# Shaping a nanobody against a Bacillaceae tRNA methyltransferase

The starting design was a 117-residue nanobody set against a largely helical surface of a Bacillaceae tRNA methyltransferase, whose sequence here may represent a single domain. All structures and changes in binding were computed, and none was measured in the laboratory.

Target sequence: MNLIKSVINNKINNITADELMKYAQQYSISLTNNEAVNIAGVLKGKKYDVFNDSERSVIIREISKIAGVKTAKEVNRLFLNLTRFG

Starting nanobody: EVQLVESGGGLVQTGGSLRLSCTASGSNSNIVWQGWYRQVPGTQYELVAGILFGVILIYEDSVKGRFTISRDNAKNTLYLQMNSLKPEDTGMYYCAGRDVDKPGQSWGQGTQVTVSS

Structure prediction before any mutation:
Amino acid sequence: MNLIKSVINNKINNITADELMKYAQQYSISLTNNEAVNIAGVLKGKKYDVFNDSERSVIIREISKIAGVKTAKEVNRLFLNLTRFG
Amino acid sequence: EVQLVESGGGLVQTGGSLRLSCTASGSNSNIVWQGWYRQVPGTQYELVAGILFGVILIYEDSVKGRFTISRDNAKNTLYLQMNSLKPEDTGMYYCAGRDVDKPGQSWGQGTQVTVSS
Repeated sequence: MNLIKSVINNKINNITADELMKYAQQYSISLTNNEAVNIAGVLKGKKYDVFNDSERSVIIREISKIAGVKTAKEVNRLFLNLTRFG
Repeated sequence: EVQLVESGGGLVQTGGSLRLSCTASGSNSNIVWQGWYRQVPGTQYELVAGILFGVILIYEDSVKGRFTISRDNAKNTLYLQMNSLKPEDTGMYYCAGRDVDKPGQSWGQGTQVTVSS
């Protein structure tokens, strides 16, 4: 269980714009290339814990600022599913 | 509802190989996690290997280099190739999956792996 959580957090904190576009397409999340670049930049080098409610809310708020409320809700649905690992 | 059916377990000598299969049936689709777990009697389930988001491979440390997880999307089948088996690998092996839109993890019924010395 903790191994999966660690992998998820590491992926989120090191995610590239190309990976963001791939996951958005895979999970039907609305995202443009420019938005993906900006989101990756905000996440890079941070140590967010997606499993922490407060830290997850910070991430979702940043995504909403960059890509809008619809995209932020779609991402949050995926994140909430991931929290069921732990 | 997704149903998972494991196969490929059996008795094998130390150093041998087995390939486990897990076939999914039923409706499907936005799978975020597929994994193999094992349980030795008297213990909790432990993760053996998994695929996150269809692309990120995760292995428990004791199986790295010996086990390989893979998937055939056309057959809806998850595989675990187990090489260089050790008596410590003995246990009941279960496949499991999570869909992004559903609240729980689906589990198969398990397949026994027994590694003799």

Residues are numbered sequentially along each chain, without an antibody numbering scheme.

In CDR1, the nanobody's I31 and V32 met target Y27, while W33 lay against target I4 and F85. Framework L47 also touched I4. From CDR2, L52, I56 and I58 covered target L3, V7, I8 and K11, and F53 sat among target Y23, Y27, L78 and L82. CDR3 ran along the target helix bearing R77, N81 and F85.

Each variant was built on, and compared with, the best design so far, called the current lead. All mutations were in the nanobody.

## The surface around target Y27 and L78

The first mutation was V100L in CDR3, where valine touched target L78 and made a backbone hydrogen bond to N81. It was predicted to stabilize the complex, and the variant became the current lead. Leucine lacked that hydrogen bond but rested against target Y27, R77, L78 and N81. Its extra carbon probably let it cover surface beyond the reach of valine.

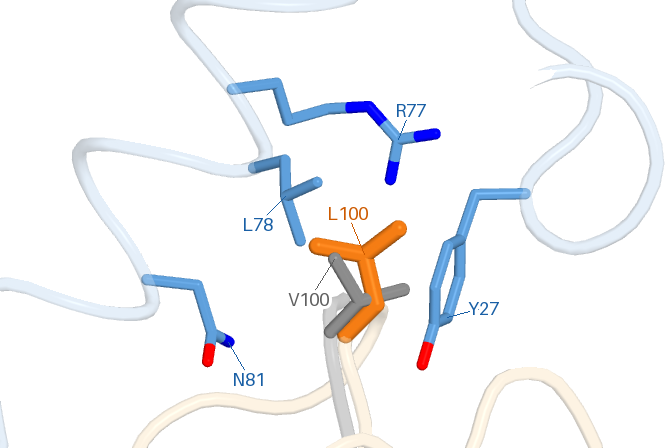
V100L is shown with target Y27, R77, L78 and N81, with the old side chain gray, the new one orange and target residues blue, as in the other close-ups. Dashes in these pictures mark polar contacts in a single prediction; some don't hold up in repeat predictions, and the text doesn't count them.

F53W enlarged the CDR2 ring that lay against target Y23, Y27 and L82, at a position also joined to Q26 by a backbone hydrogen bond. The change was predicted to be very harmful and was dropped. The variant could not be placed reliably on the target, possibly because the fused rings of tryptophan were too bulky for this site.

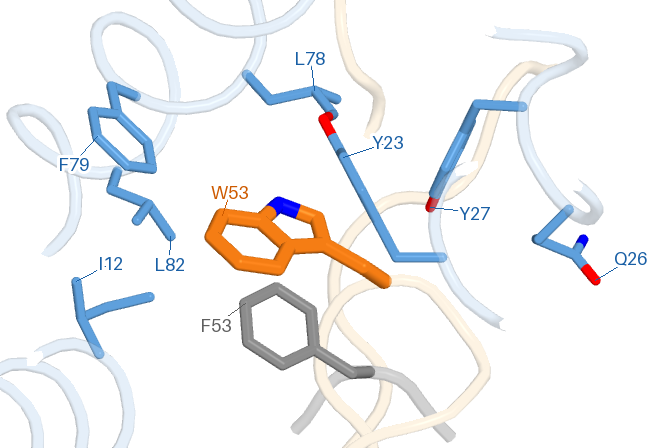
F53W is shown with target residues including Y23, Q26, Y27 and L82.

## Contacts on either side of the central patch

I58T+P103G changed a CDR2 isoleucine that covered target L3, I4 and V7, and a CDR3 proline that grazed R84. The pair was predicted to destabilize the complex and was not kept. Threonine only brushed L3, glycine made no lasting contact, and the nanobody shifted. Its V32, L52 and F53 gained contacts with target F85, V7 and K11, respectively, but I31 and V32 lost their hold on Y27, and W33 left I4. A smaller, polar residue probably suited the hydrophobic patch poorly, although a more flexible CDR3 may also have contributed.

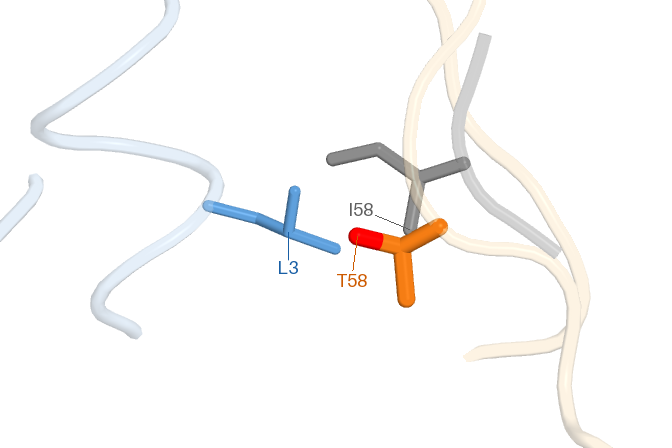
I58T is shown beside target L3, with the old binder laid onto the new pose.

W33I+F53L replaced two aromatic residues with aliphatic ones. CDR1's W33 had bridged target I4 and F85, while F53 contacted Y23, Q26, Y27 and L82. This combination was predicted to destabilize the complex severely and was discarded. No dependable binding arrangement emerged. Lost hydrophobic coverage was a plausible cause, but this variant alone could not show which mutation mattered.

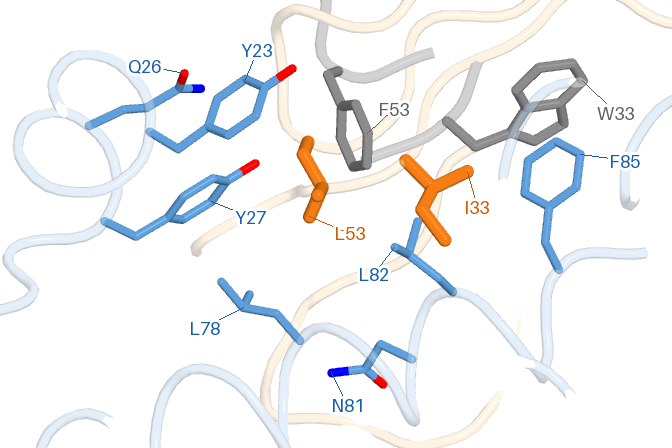
W33I+F53L is shown with target residues including Y23, Y27, L82 and F85.

## The region around target R77 and R84

R98L+D101G removed two charges from CDR3. R98 lay against target F85 and the similarly charged R84, and D101 formed a salt bridge with R77. The prediction was for great harm, so the current lead stood. The nanobody's position became uncertain. Any relief of repulsion near R84 may have been outweighed by losing the salt bridge, the long arginine side chain, or both.

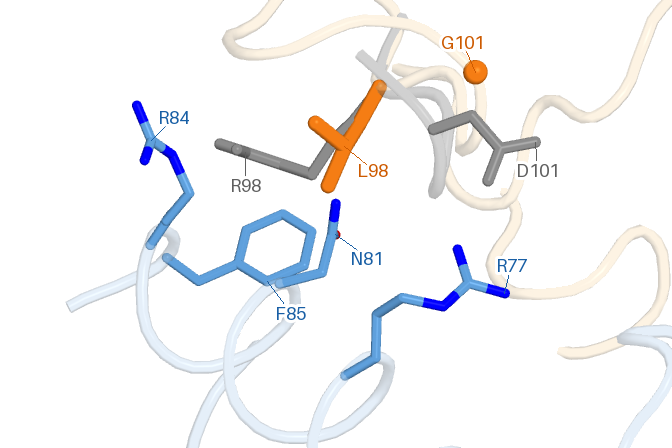
R98L+D101G is shown with target R77, N81, R84 and F85, with the variant laid onto the earlier design's pose.

N30R lengthened a CDR1 residue that rested on target Y27. It was predicted to be harmless but brought no clear gain, and it was not adopted here. Arginine kept the contact and added a hydrogen bond to the Y27 backbone, yet it also placed a positive charge near target R77. These effects may have canceled.

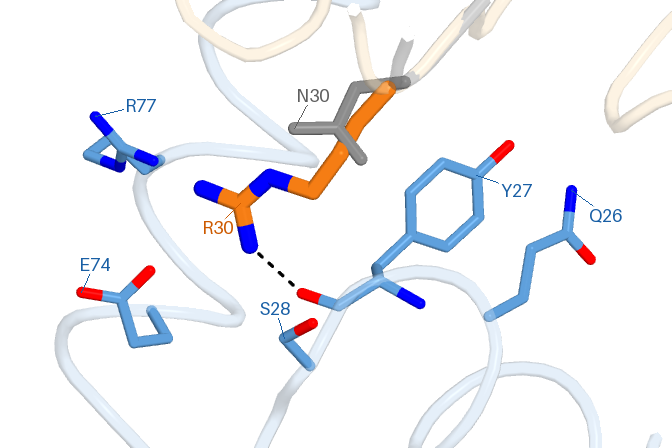
N30R is shown with target Q26, Y27, S28, E74 and R77.

## The hydrophobic contacts of CDR2 and CDR3

I56L+L100E altered the CDR2 contact with target K11 and the CDR3 contact with Y27, R77, L78 and N81. Together the mutations were predicted to be strongly destabilizing, and neither was retained. There was no trustworthy model of the bound variant. Although glutamate might pair with R77, burying its charge against Y27 and L78 would probably be costly. The altered branching at position 56 could also have played a part.

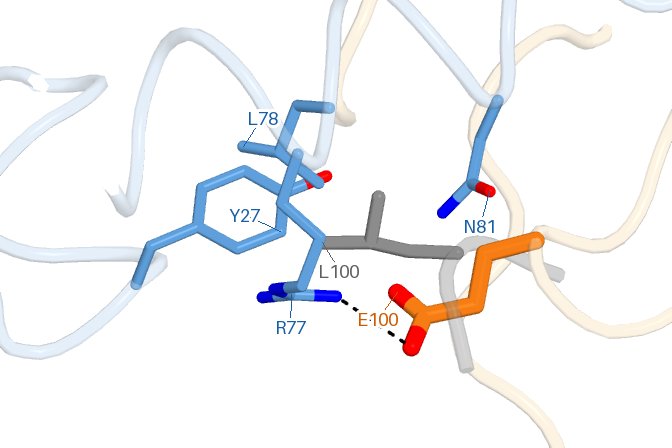
L100E is shown with target Y27, R77, L78 and N81.

F53L was next tested alone, replacing the ring that met target Y23, Y27 and L82. It was predicted to be helpful, and this variant took over as the current lead. Leucine kept Y23 and Y27 but lost L82 and the backbone hydrogen bond to Q26, while neighboring L52 gained target F85. The smaller side chain may have let CDR2 settle differently. The result also implicated W33I, alone or in combination, in the earlier predicted harm from W33I+F53L.

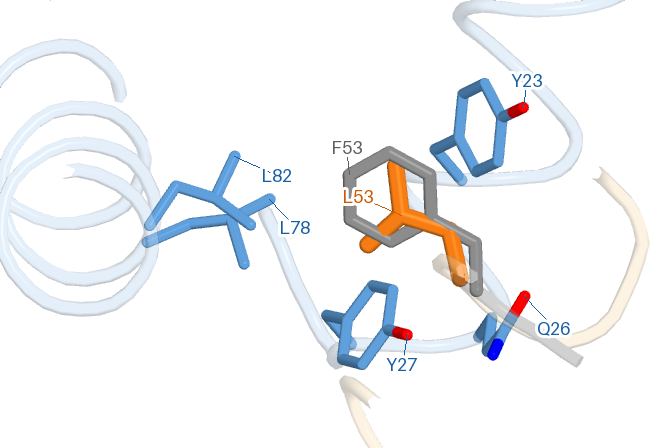
F53L is shown with target Y23, Q26, Y27, L78 and L82.

I56G+D101N removed the side chain touching target K11 and neutralized the aspartate paired with R77. A large destabilization was predicted, and the variant was set aside. It had no well-defined placement on the target. Glycine offers no side chain to lie along a lysine, and asparagine cannot form a salt bridge, so either loss could have been responsible.

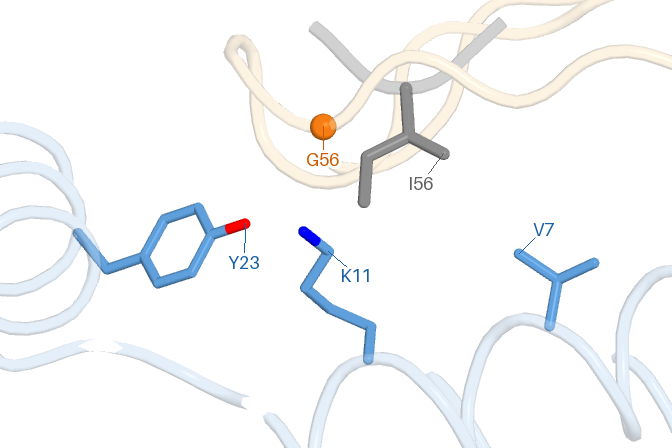
I56G is shown with target V7, K11 and Y23.

## The rim of the interface

N30R+Q105D changed two peripheral residues: N30 now only skimmed target Q26 and Y27, and CDR3's Q105 grazed F85. The pair was predicted to stabilize the complex, and both mutations entered the current lead. R30 again lay on Y27 and hydrogen-bonded to its backbone, close to R77. D105 formed a salt bridge with target R84, and the nanobody's R98 gained a hydrogen bond to the N81 backbone. Since N30R alone had made little difference, the new acid was the likelier source of the gain, though that earlier test used a different lead.

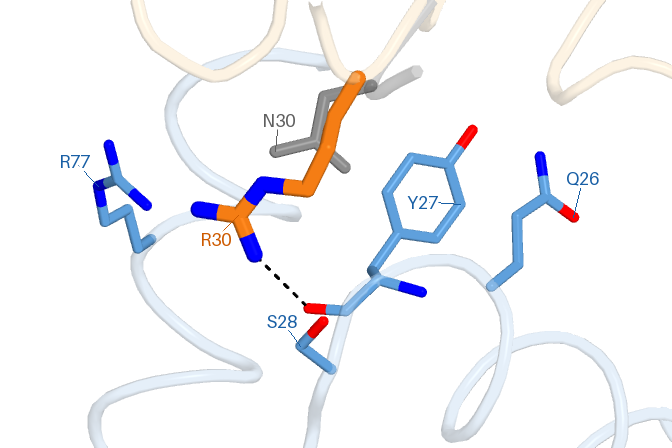
N30R is shown with target Q26, Y27, S28 and R77.

K102Y replaced a CDR3 lysine that made only glancing contact with target N81 and R84. Predicted stability was essentially unchanged, and lysine stayed. Tyrosine merely brushed R84, suggesting that this position offered a ring little to rest on.

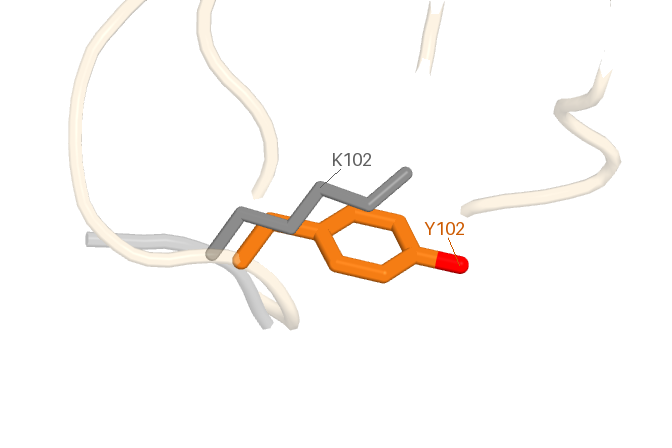
K102Y is shown with no target residue close enough to be drawn.

## CDR2 beside target K22 and Y23

L53F+V55D restored phenylalanine where leucine touched target Y23 and Y27 and, in this lead, made the backbone hydrogen bond to Q26. It also replaced a valine resting on Y23. The combination was predicted to be helpful and became the current lead. F53 regained target L82, while L52 lost F85. D55 stayed against Y23, hydrogen-bonded to it and formed a salt bridge with target K22. These polar contacts plausibly explained the gain, given the earlier preference for leucine at 53, but the two mutations were not separated.

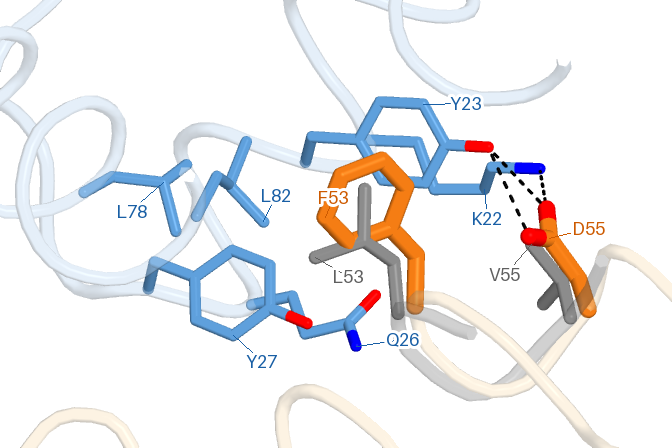
L53F+V55D is shown with target K22, Y23, Q26, Y27, L78 and L82.

## CDR3 and its neighboring contacts

G104Q added a side chain where CDR3 passed lightly by target R84. The effect was predicted to be neutral, and glycine was retained. Glutamine made the same faint contact, apparently finding no useful partner.

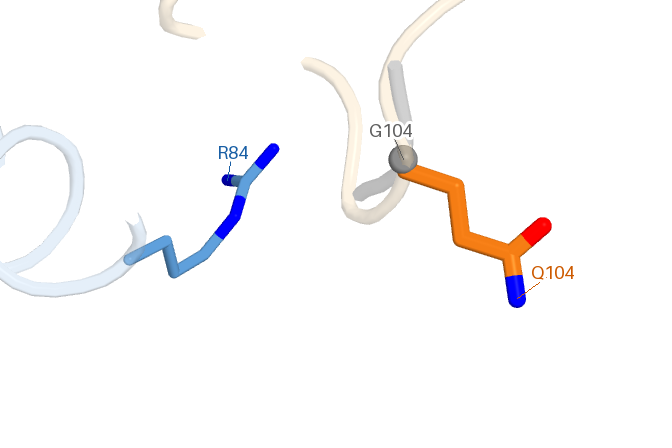
G104Q is shown beside target R84.

L52I+L100F changed the CDR2 leucine on target I8 and the CDR3 leucine against Y27, R77, L78 and N81. This variant was predicted to be much less stable in complex and was rejected. I52 touched I8 and F85, while F100 lost N81 but made a backbone hydrogen bond to R77. The nanobody's V32 gained target L78, N81 and L82. However, W33 lost I4, I58 lost L3, and R98 lost its bond to the N81 backbone. The larger ring or the altered branching may have pried these established contacts apart.

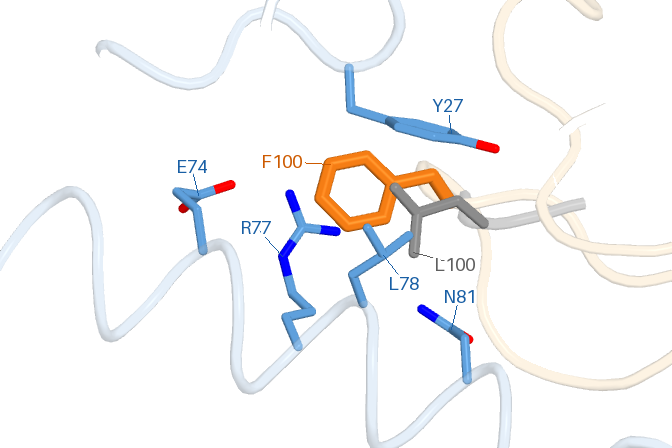
L100F is shown with target Y27, E74, R77, L78 and N81.

R98K kept the charge of a CDR3 arginine that lay against target N81, R84 and F85 and hydrogen-bonded to the backbones of N81 and R84. It was predicted to be harmful, so arginine remained. Lysine kept only F85, and the salt bridge from D105 to target R84 disappeared. New contacts from V32 to target Y27 and from the L100 backbone to R77 evidently did not compensate. Arginine's broad guanidinium group probably organized this region in a way that lysine's single amine could not.

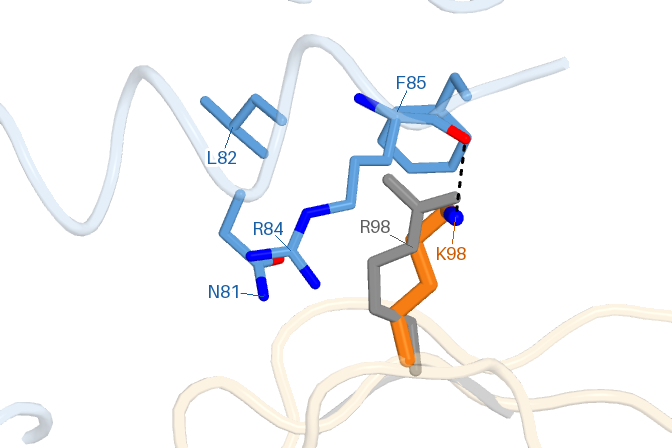
R98K is shown with target N81, L82, R84 and F85.

I31P+P103S changed CDR1 and CDR3 residues that made backbone hydrogen bonds to target Y27 and R84, respectively. The pair was predicted to be harmless, with no real advantage, and was not carried forward. Both bonds survived, and V32 gained contact with Y27. Because these interactions used the backbone, side-chain identity probably mattered little.

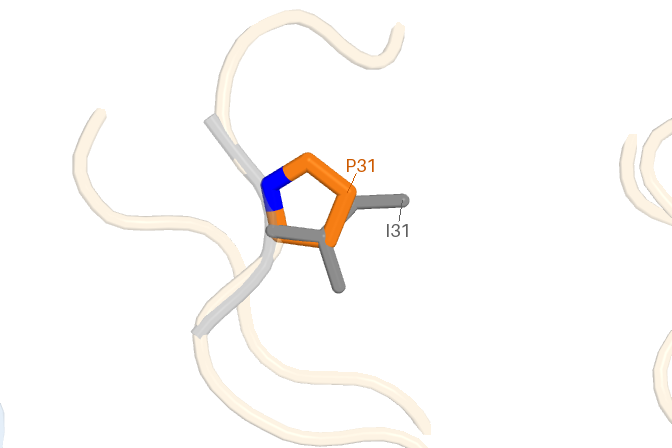
I31P is shown with no target residue close enough to be drawn.

## The complex as a whole

The best design was the lead established by L53F+V55D. It differed from the start by N30R+V55D+V100L+Q105D, with phenylalanine back at 53. Its complex was predicted to be far more stable than the starting one, and its interface was modeled with confidence.

Final nanobody: EVQLVESGGGLVQTGGSLRLSCTASGSNSRIVWQGWYRQVPGTQYELVAGILFGDILIYEDSVKGRFTISRDNAKNTLYLQMNSLKPEDTGMYYCAGRDLDKPGDSWGQGTQVTVSS

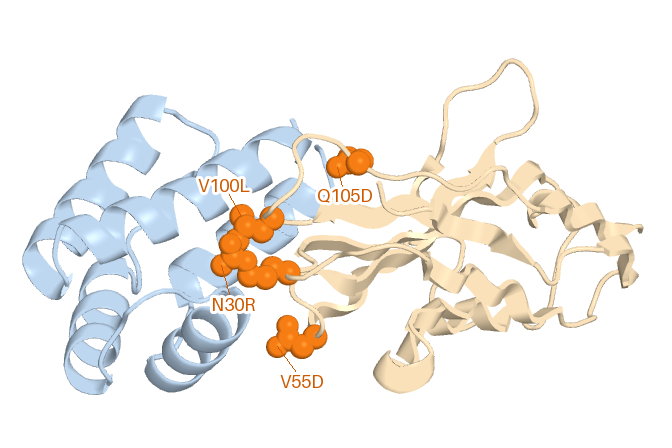
The whole final complex is shown with the target pale blue, the binder pale orange and the side chains that differ from the start as orange spheres.

## What this target asks of a binder

The predictions favored a hydrophobic center with well-fitted side chains. On the nanobody, this meant leucine at 100 against target Y27 and L78, phenylalanine or leucine at 53 against Y23 and Y27, and tryptophan at 33 across I4 and F85. L52, I56 and I58 extended the coverage over target L3, V7, I8 and K11, although their importance was tested only in paired mutations.

Around this center, the predictions favored acids facing the target's basic residues: D55 for K22, D101 for R77 and D105 for R84, each supported only by variants with two mutations. Position 98 preferred arginine to lysine, apparently for its hydrogen bonds to the target backbone. Positions 30, 31 and 102 to 104 tolerated some substitutions with little predicted effect.

The clearest changes to avoid were tryptophan at 53 and lysine at 98. With less certainty, the predictions also argued against shrinking W33, stripping hydrophobic surface from 56 or 58, neutralizing D101, or putting a charge or an aromatic ring at 100.